Engineer: The target is ER membrane protein complex subunit 2 from Entamoeba.

Target sequence: MDKVIIAEKSGNIENIEIAITEILKKDPINKEAIQRLIALRIQQGNNDEAISLLQKYNEIYMETQAFVQLAELYCTEVRYNDAFDIMQEVVMMEPSNFYMWQFAGEIALQLNAVKEARKMFLSACKLSDYKYVRALKSTVFVLGLSKESKTKSEAIAARLQQLLDEYQPSIDKQKRNFF

Starting binder: STLARLMLGLPIGAFLRAMARFREIRDSSGSAEETIARYQELVASIAERVDPSLRGEAEELLREADELARRSS

The two are predicted to dock like this:
């Protein structure tokens, strides 16, 4: 690992890859080495190889952050069905994380899966005690696609107006918005 | 859904006004030409108010709205 860190400080990509490859030759499932190789492939713009490495990583290490990273790469590659499948696993792994419900809902909306998006945005709203502005906006938007949800849409819009009137800090200032 | 991304990027007040306008267009019984013209006005209003980082998406949506209007005339 020290050789990898030294090579990374130099910025020589070939030396970085050689150092990582030496570790993976001796220990093919070395967690840190695989993570650094994924980062290198993303830096190079080689998202297809980064996806392949993350898929392998996720079969071995069940870590939410790596699952989210894979979903983000799928979205970059316009593979929204694959991203959604991963995010359905993520929301089960961390069911109280309203940022993950929001991200899953935004992917569902890209798939035109409006009913699924609505459920996920509502979950994000409830889990955030109706303080997460992006989830409230998303819910108002998706409910506004039909006339039948007018009363509920207006109730959530009123919550948005209340937040505006109170000038309260917004939870969505954190970098959890994919789109 | 480019429209969704742009609307989610609006400040709360602008978002609420855009949503009210969107619902009015959805519920209107005007001609297809009138509906498309109102949609173009909505998109232009949103494009003026989004963060500069979304300008590319706003321009794309404006082009799509213009194409829709040309096809309906």
């Amino acid at each position: 690992m020290d050789k990898v860190i030294i090579a990374e400080k130099s910025g020589n990509i070939e030396n970085i890859e050689i150092a990582i490859t030496e570790i993976l030759k001796k220990d093919p499932i070395n967690k840190e080495a695989i993570q650094r190789l994924i980062a290198l492939r993303i830096q190079q713009g080689n998202n297809d190889e980064a996806i392949s490495l993350l898929q392998k990583y996720n079969e071995i290490y069940m870590e939410t952050q790596a699952f989210v990273q894979l979903a983000e790469l799928y979205c970059t590659e316009v593979r929204y069905n694959d991203a959604f499948d991963i995010m359905q696993e993520v929301v089960m792994m961390e069911p109280s994380n309203f940022y993950m419900w929001q991200f899953a809902g935004e992917i569902a909306l890209q798939l035109n899966a409006v009913k699924e998006a609505r459920k996920m945005f509502l979950s994000a709203c409830k889990l955030s005690d109706y303080k997460y502005v992006r989830a409230l906006k998303s819910t108002v938007f998706v409910l506004g696609l039909s006339k039948e949800s007018k009363t509920k849409s207006e109730a959530i819009a009123a919550r948005l107006q209340q937040l505006l009137d109170e000038y309260q800090p917004s939870i969505d200032k954190q970098k959890r918005n994919f789109f | 859904s480019t429209l969704a991304r742009l609307m989610l990027g609006l400040p709360i007040g602008a978002f609420l006004r855009a949503m009210a306008r969107f619902r009015e267009i959805r519920d209107s019984s005007g001609s297809a030409e009138e509906t498309i013209a109102r949609y173009q006005e909505l998109v232009a209003s949103i494009a003026e108010r989004v963060d500069p980082s979304l300008r590319g998406e706003a321009e794309e949506l404006l082009r799509e709205a213009d194409e829709l209007a040309r096809r309906s005339s």

Analyst: All structures and binding effects here are inferred by computation, not observed.

Engineer: What does Arg5 to Trp do in the binder's first helix?

Analyst: Predicted binding is sharply reduced. Arg5 only grazes the target's Gln110, and the mutant cannot be placed reliably. So light a contact doesn't explain the loss.

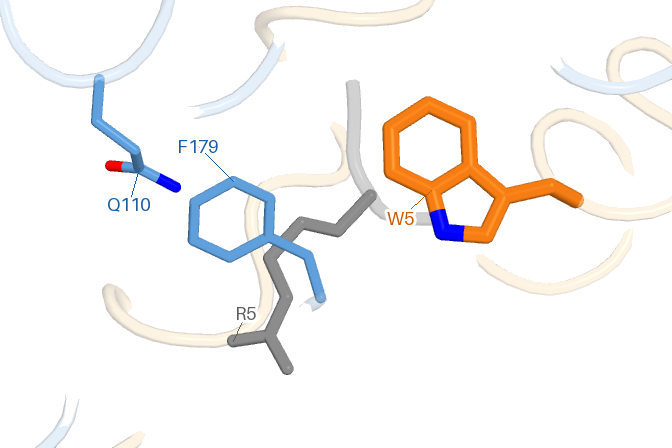
Arg5 to Trp, overlaid on the earlier pose near Gln110 and Phe179, with the old side chain gray, the new one orange and target residues blue. In every panel, a dashed line is a polar contact in that particular model; a bond that most other predictions lack is treated as absent in the text.

Engineer: And Arg5 to Asn, Phe15 to Tyr, Arg23 to Ile and Arg26 to Glu together?

Analyst: This mutant is predicted to bind far worse, with an uncertain pose. In the binder's second helix, Phe15 normally rests against the target's Lys137, Val140 and Leu160, while Arg26 hydrogen-bonds to the backbone of target Gly144 and Ser146. Glutamate cannot donate such bonds, though any of the mutations could be responsible.

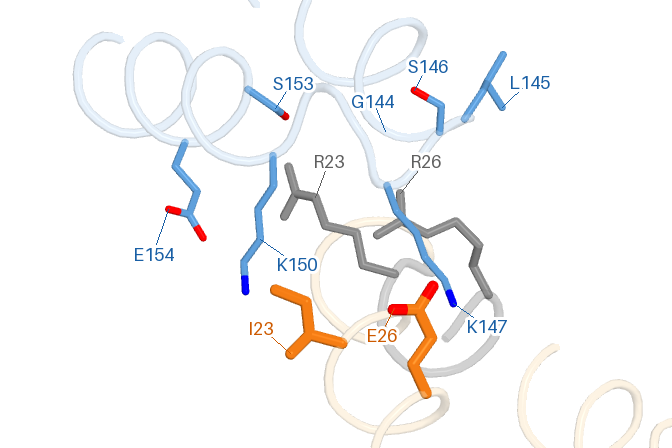
Arg26 to Glu and Arg23 to Ile, overlaid on the earlier pose near target Gly144, Ser146 and Ser153.

Engineer: What about Leu16 to Tyr alone?

Analyst: The modelled interaction gets much weaker. Leucine fits against the target's Ala157, Leu160 and Gln161, whereas the mutant finds no dependable placement. The larger, more rigid ring may not fit there.

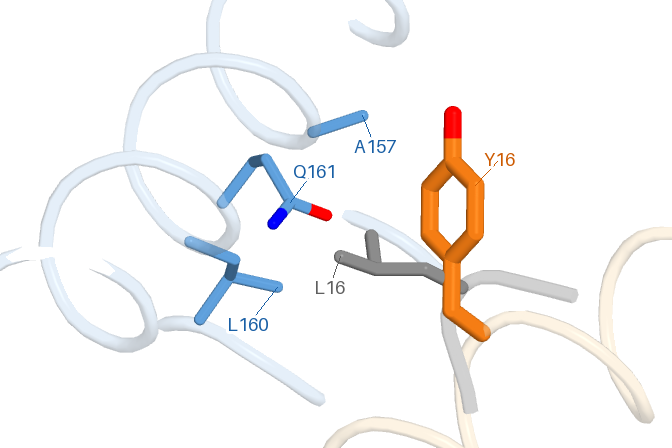
Leu16 to Tyr beside target Ala157, Leu160 and Gln161.

Engineer: How do Ser1 to Met, Leu8 to Arg, Arg21 to Ser and Arg70 to Ser fare?

Analyst: They make a far poorer predicted binder, with no trustworthy pose. Of these residues, only Leu8 has substantial contacts, with the target's Arg134, Lys137 and Ser138. Adding positive charge there could cause repulsion, but that mutation isn't isolated.

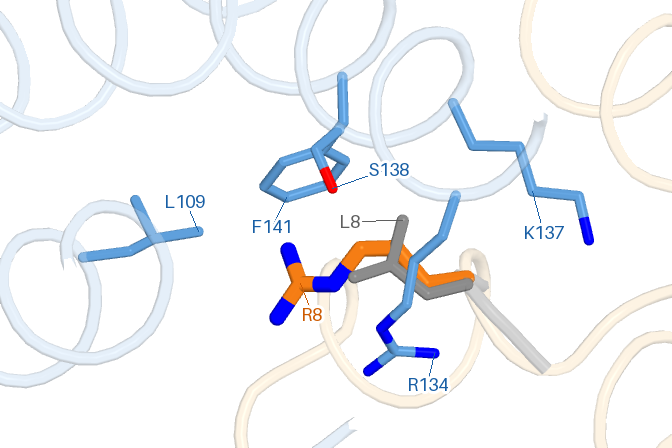
Leu8 to Arg, overlaid on the earlier pose near target Arg134, Lys137 and Ser138.

Engineer: Suppose the only mutation is Leu8 to Phe.

Analyst: Predicted binding is improved. Phe8 retains leucine's contacts, including a backbone hydrogen bond to target Lys137, and also reaches the target's Glu106, Leu109 and Phe141. The broader ring probably buries more nonpolar surface. This replaces the starting binder as the working design.

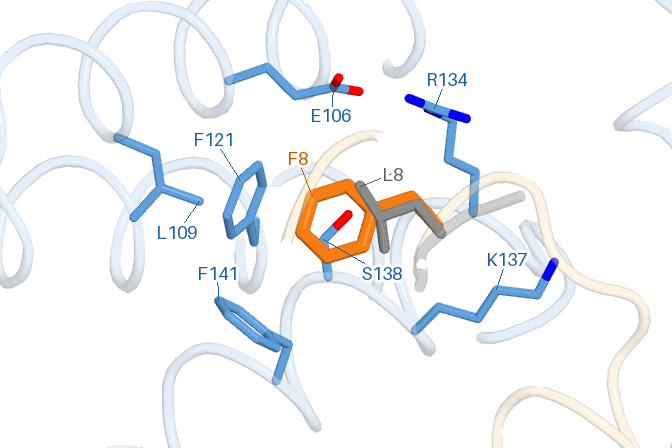
Leu8 to Phe among target Glu106, Leu109, Lys137 and Phe141.

Engineer: On that background, what about Arg5 to Gln, Gly9 to Gln, Leu16 to Ile and Arg26 to Leu?

Analyst: Predicted binding is greatly reduced, and the pose is unresolved. Arg5 lies against target Phe179 in the working design, a contact glutamine might lose. Leucine cannot make Arg26's side-chain hydrogen bonds, and isoleucine reshapes position 16, so blame can't be assigned.

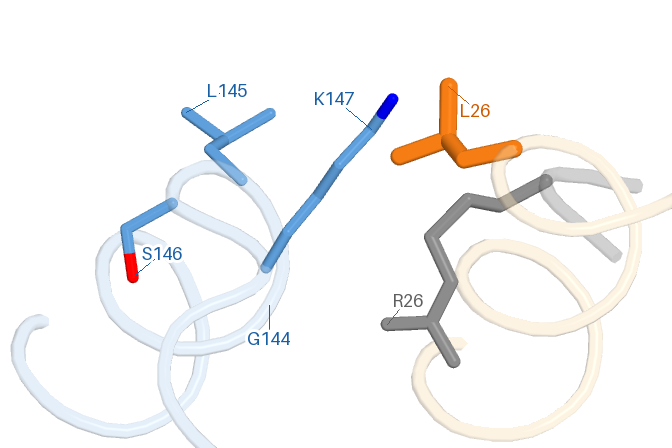
Arg26 to Leu beside target Gly144, Ser146 and Lys147.

Engineer: And Phe8 to His, Ile12 to Gln, Leu16 to Gln and Arg26 to Val?

Analyst: The mutant is predicted to bind much worse and has no reliable placement. Ile12 normally sits against the target's Val133, Leu160 and Leu164. Making positions 8, 12 and 16 polar together plausibly undermines the hydrophobic heart of the interface.

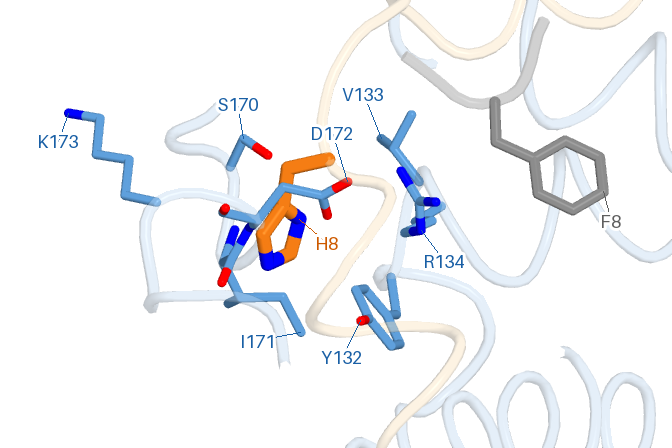
Phe8 to His, overlaid on the earlier pose, with target Tyr132, Val133 and Arg134.

Engineer: What of Arg5 to Lys, Phe8 to Ile, Ile12 to Gln and Asp27 to Glu?

Analyst: The modelled interaction gets far weaker, leaving the pose in doubt. The charges are conserved, though Asp27's salt bridge to target Lys147 could shift. Losing the ring at 8 and putting an amide at hydrophobic position 12 seem likelier causes.

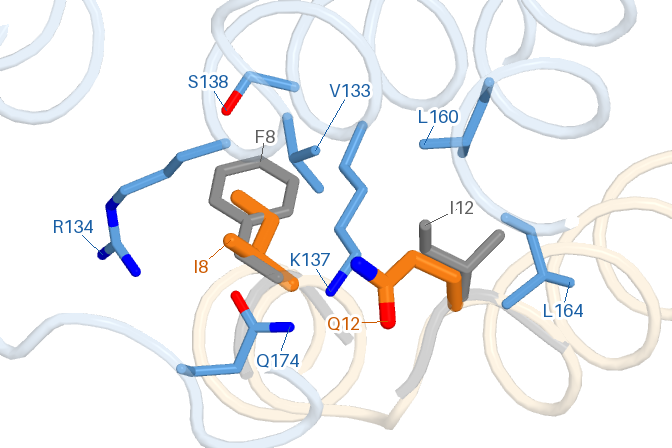
Phe8 to Ile and Ile12 to Gln near target Val133, Lys137, Leu160 and Leu164.

Engineer: How about Ile12 to Leu, Leu16 to Met, Arg23 to Met and Arg26 to Phe?

Analyst: That is a much poorer predicted binder, with no settled pose. Positions 12 and 16 stay hydrophobic but change shape, and Arg26's bonds to the target backbone cannot be made by a phenyl ring. These effects can't be separated.

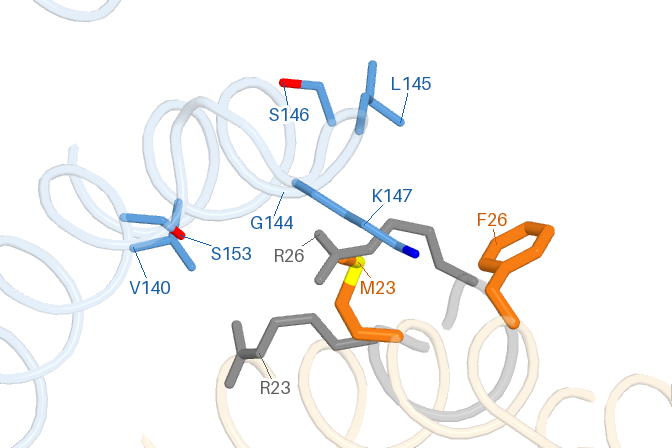
Arg26 to Phe and Arg23 to Met near target Val140, Gly144, Ser146 and Ser153.

Engineer: What does Ile12 to Val do by itself?

Analyst: Predicted binding is heavily reduced. Valine still meets the target's Leu160 and Leu164 but loses Val133. Being one carbon smaller, it apparently leaves this patch underfilled.

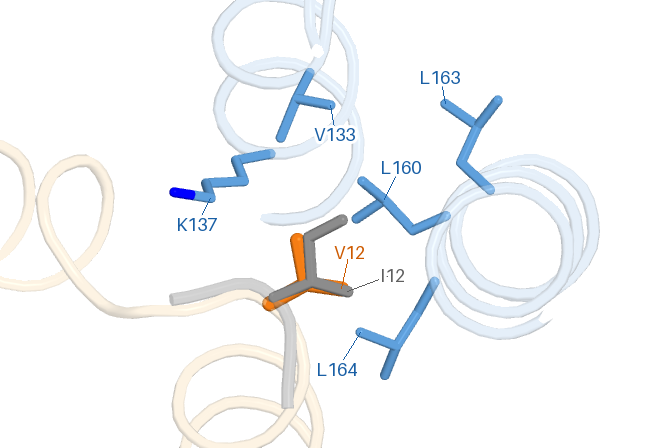
Ile12 to Val beside target Val133, Leu160 and Leu164.

Engineer: And Ser1 to Met, Gly9 to Ala, Arg17 to Glu and Ala44 to Arg?

Analyst: This mutant is predicted to bind better and becomes the working design. Positions 1 and 9 still only brush the target, while 17 and 44 make no lasting contact. Elsewhere, the binder's Phe22 gains contact with target Phe141. Alanine might steady the first helix, but the contacts don't single out any mutation.

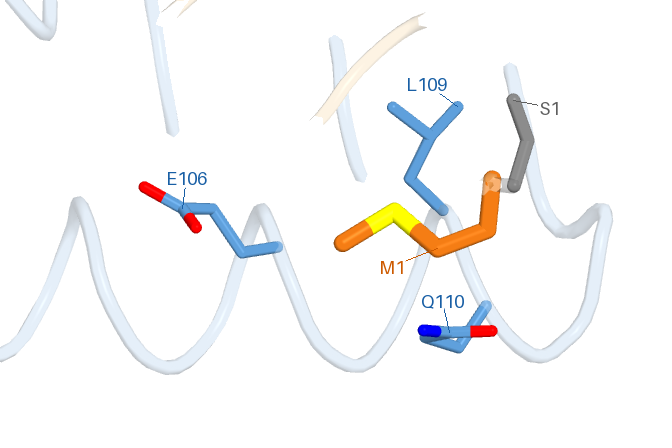
Ser1 to Met near target Glu106, Leu109 and Gln110.

Engineer: What follows from Arg26 to Leu, Asp27 to Arg, Thr35 to Lys and Glu59 to Asp?

Analyst: Predicted binding is essentially unchanged, so the working design stays. Leu26 gives up the hydrogen bonds to the target's Gly144 and Ser146 backbone, but Arg27 takes them over, which probably compensates. The binder's Phe22 loses target Leu145, and positions 35 and 59 remain off the interface.

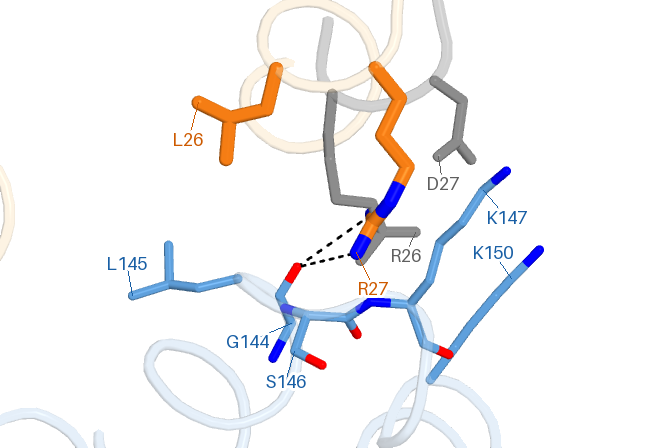
Arg26 to Leu and Asp27 to Arg beside target Gly144, Ser146 and Lys147.

Engineer: What about just Leu16 to Met?

Analyst: The modelled interaction holds about level, and Leu16 is kept. Methionine maintains contact with target Gln161 but not Ala157 or Leu160. Its flexible chain may adapt where tyrosine could not.

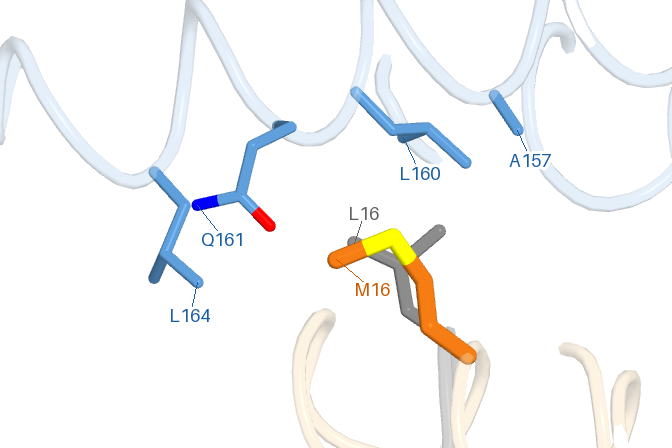
Leu16 to Met beside target Ala157, Leu160 and Gln161.

Engineer: And Met1 to Leu, Ala9 to Trp, Ile12 to Leu and Asp27 to Thr?

Analyst: Predicted binding is severely reduced, and the mutant's placement is uncertain. Tryptophan could crowd the target's Arg134 and Lys137, which Ala9 only skims. Ile12 to Leu also appeared in an earlier large loss, making it a suspect, though it is never isolated.

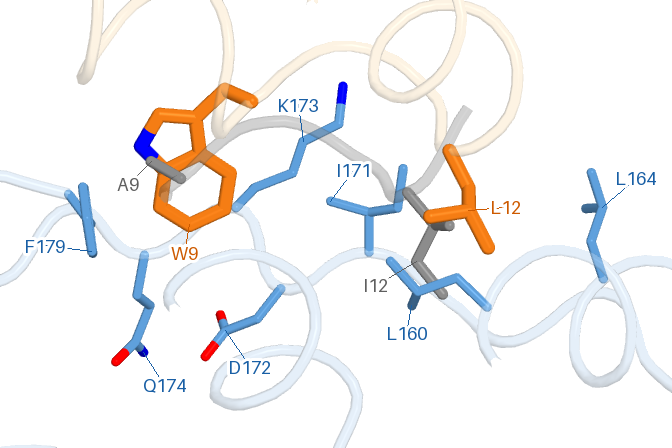
Ile12 to Leu and Ala9 to Trp, with target Leu160, Leu164 and Phe179.

Engineer: How do Phe8 to Leu, Ala9 to Arg, Phe22 to Ile and Arg23 to Leu compare?

Analyst: The mutant is predicted to bind worse. Leu8 loses the target's Leu109 and Phe141, while Ile22 loses Leu145 and only grazes Phe141. Arg9 hydrogen-bonds to the backbone of target Phe179 but sits near the like-charged Arg134. Leu23 trades a hydrogen bond to target Ser153 for contact with Gly144, and Arg26 loses some packing. Several small losses probably add up.

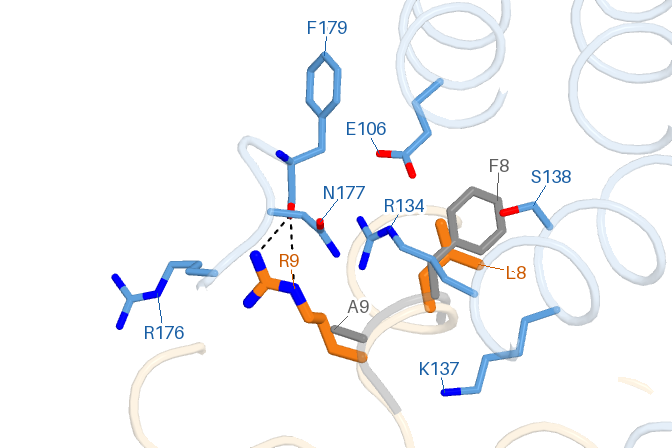
Phe8 to Leu and Ala9 to Arg near target Arg134, Lys137 and Phe179.

Engineer: Which design is best overall?

Analyst: The one carrying Ser1 to Met, Leu8 to Phe, Gly9 to Ala, Arg17 to Glu and Ala44 to Arg. It is predicted to bind far better than the start, with a confidently modelled interface.

Final binder: MTLARLMFALPIGAFLEAMARFREIRDSSGSAEETIARYQELVRSIAERVDPSLRGEAEELLREADELARRSS

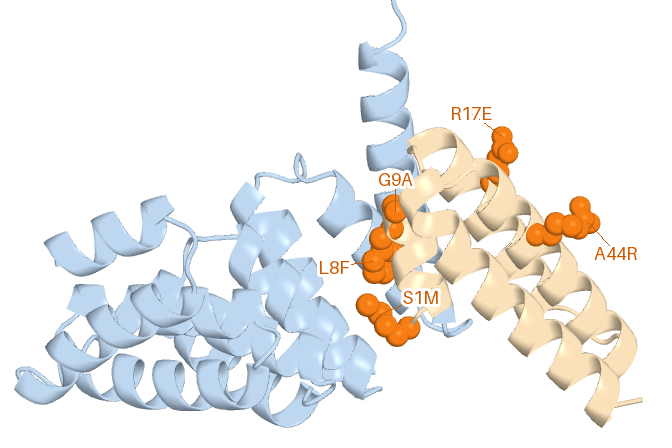
The final complex, with the target pale blue, the binder pale orange and side chains that differ from the start as orange spheres.

Engineer: What does this target want from a binder?

Analyst: The predictions favor closely fitted hydrophobic side chains: phenylalanine at binder position 8, reaching target Leu109 and Phe141; isoleucine at 12, against Val133, Leu160 and Leu164; and leucine or methionine at 16. The binder's Ala4, Met7, Phe15, Met19 and Phe22 complete the cover over target Val140, Phe141 and Leu145, although none is varied alone.

At the edge, they favor an arginine at 26, or possibly 27, bonding to the backbone of target Gly144 and Ser146. They argue against tryptophan at 5, valine at 12 and tyrosine at 16 and, less certainly, against polar residues at 8 or 12 and added positive charge near the target's Arg134 and Lys137.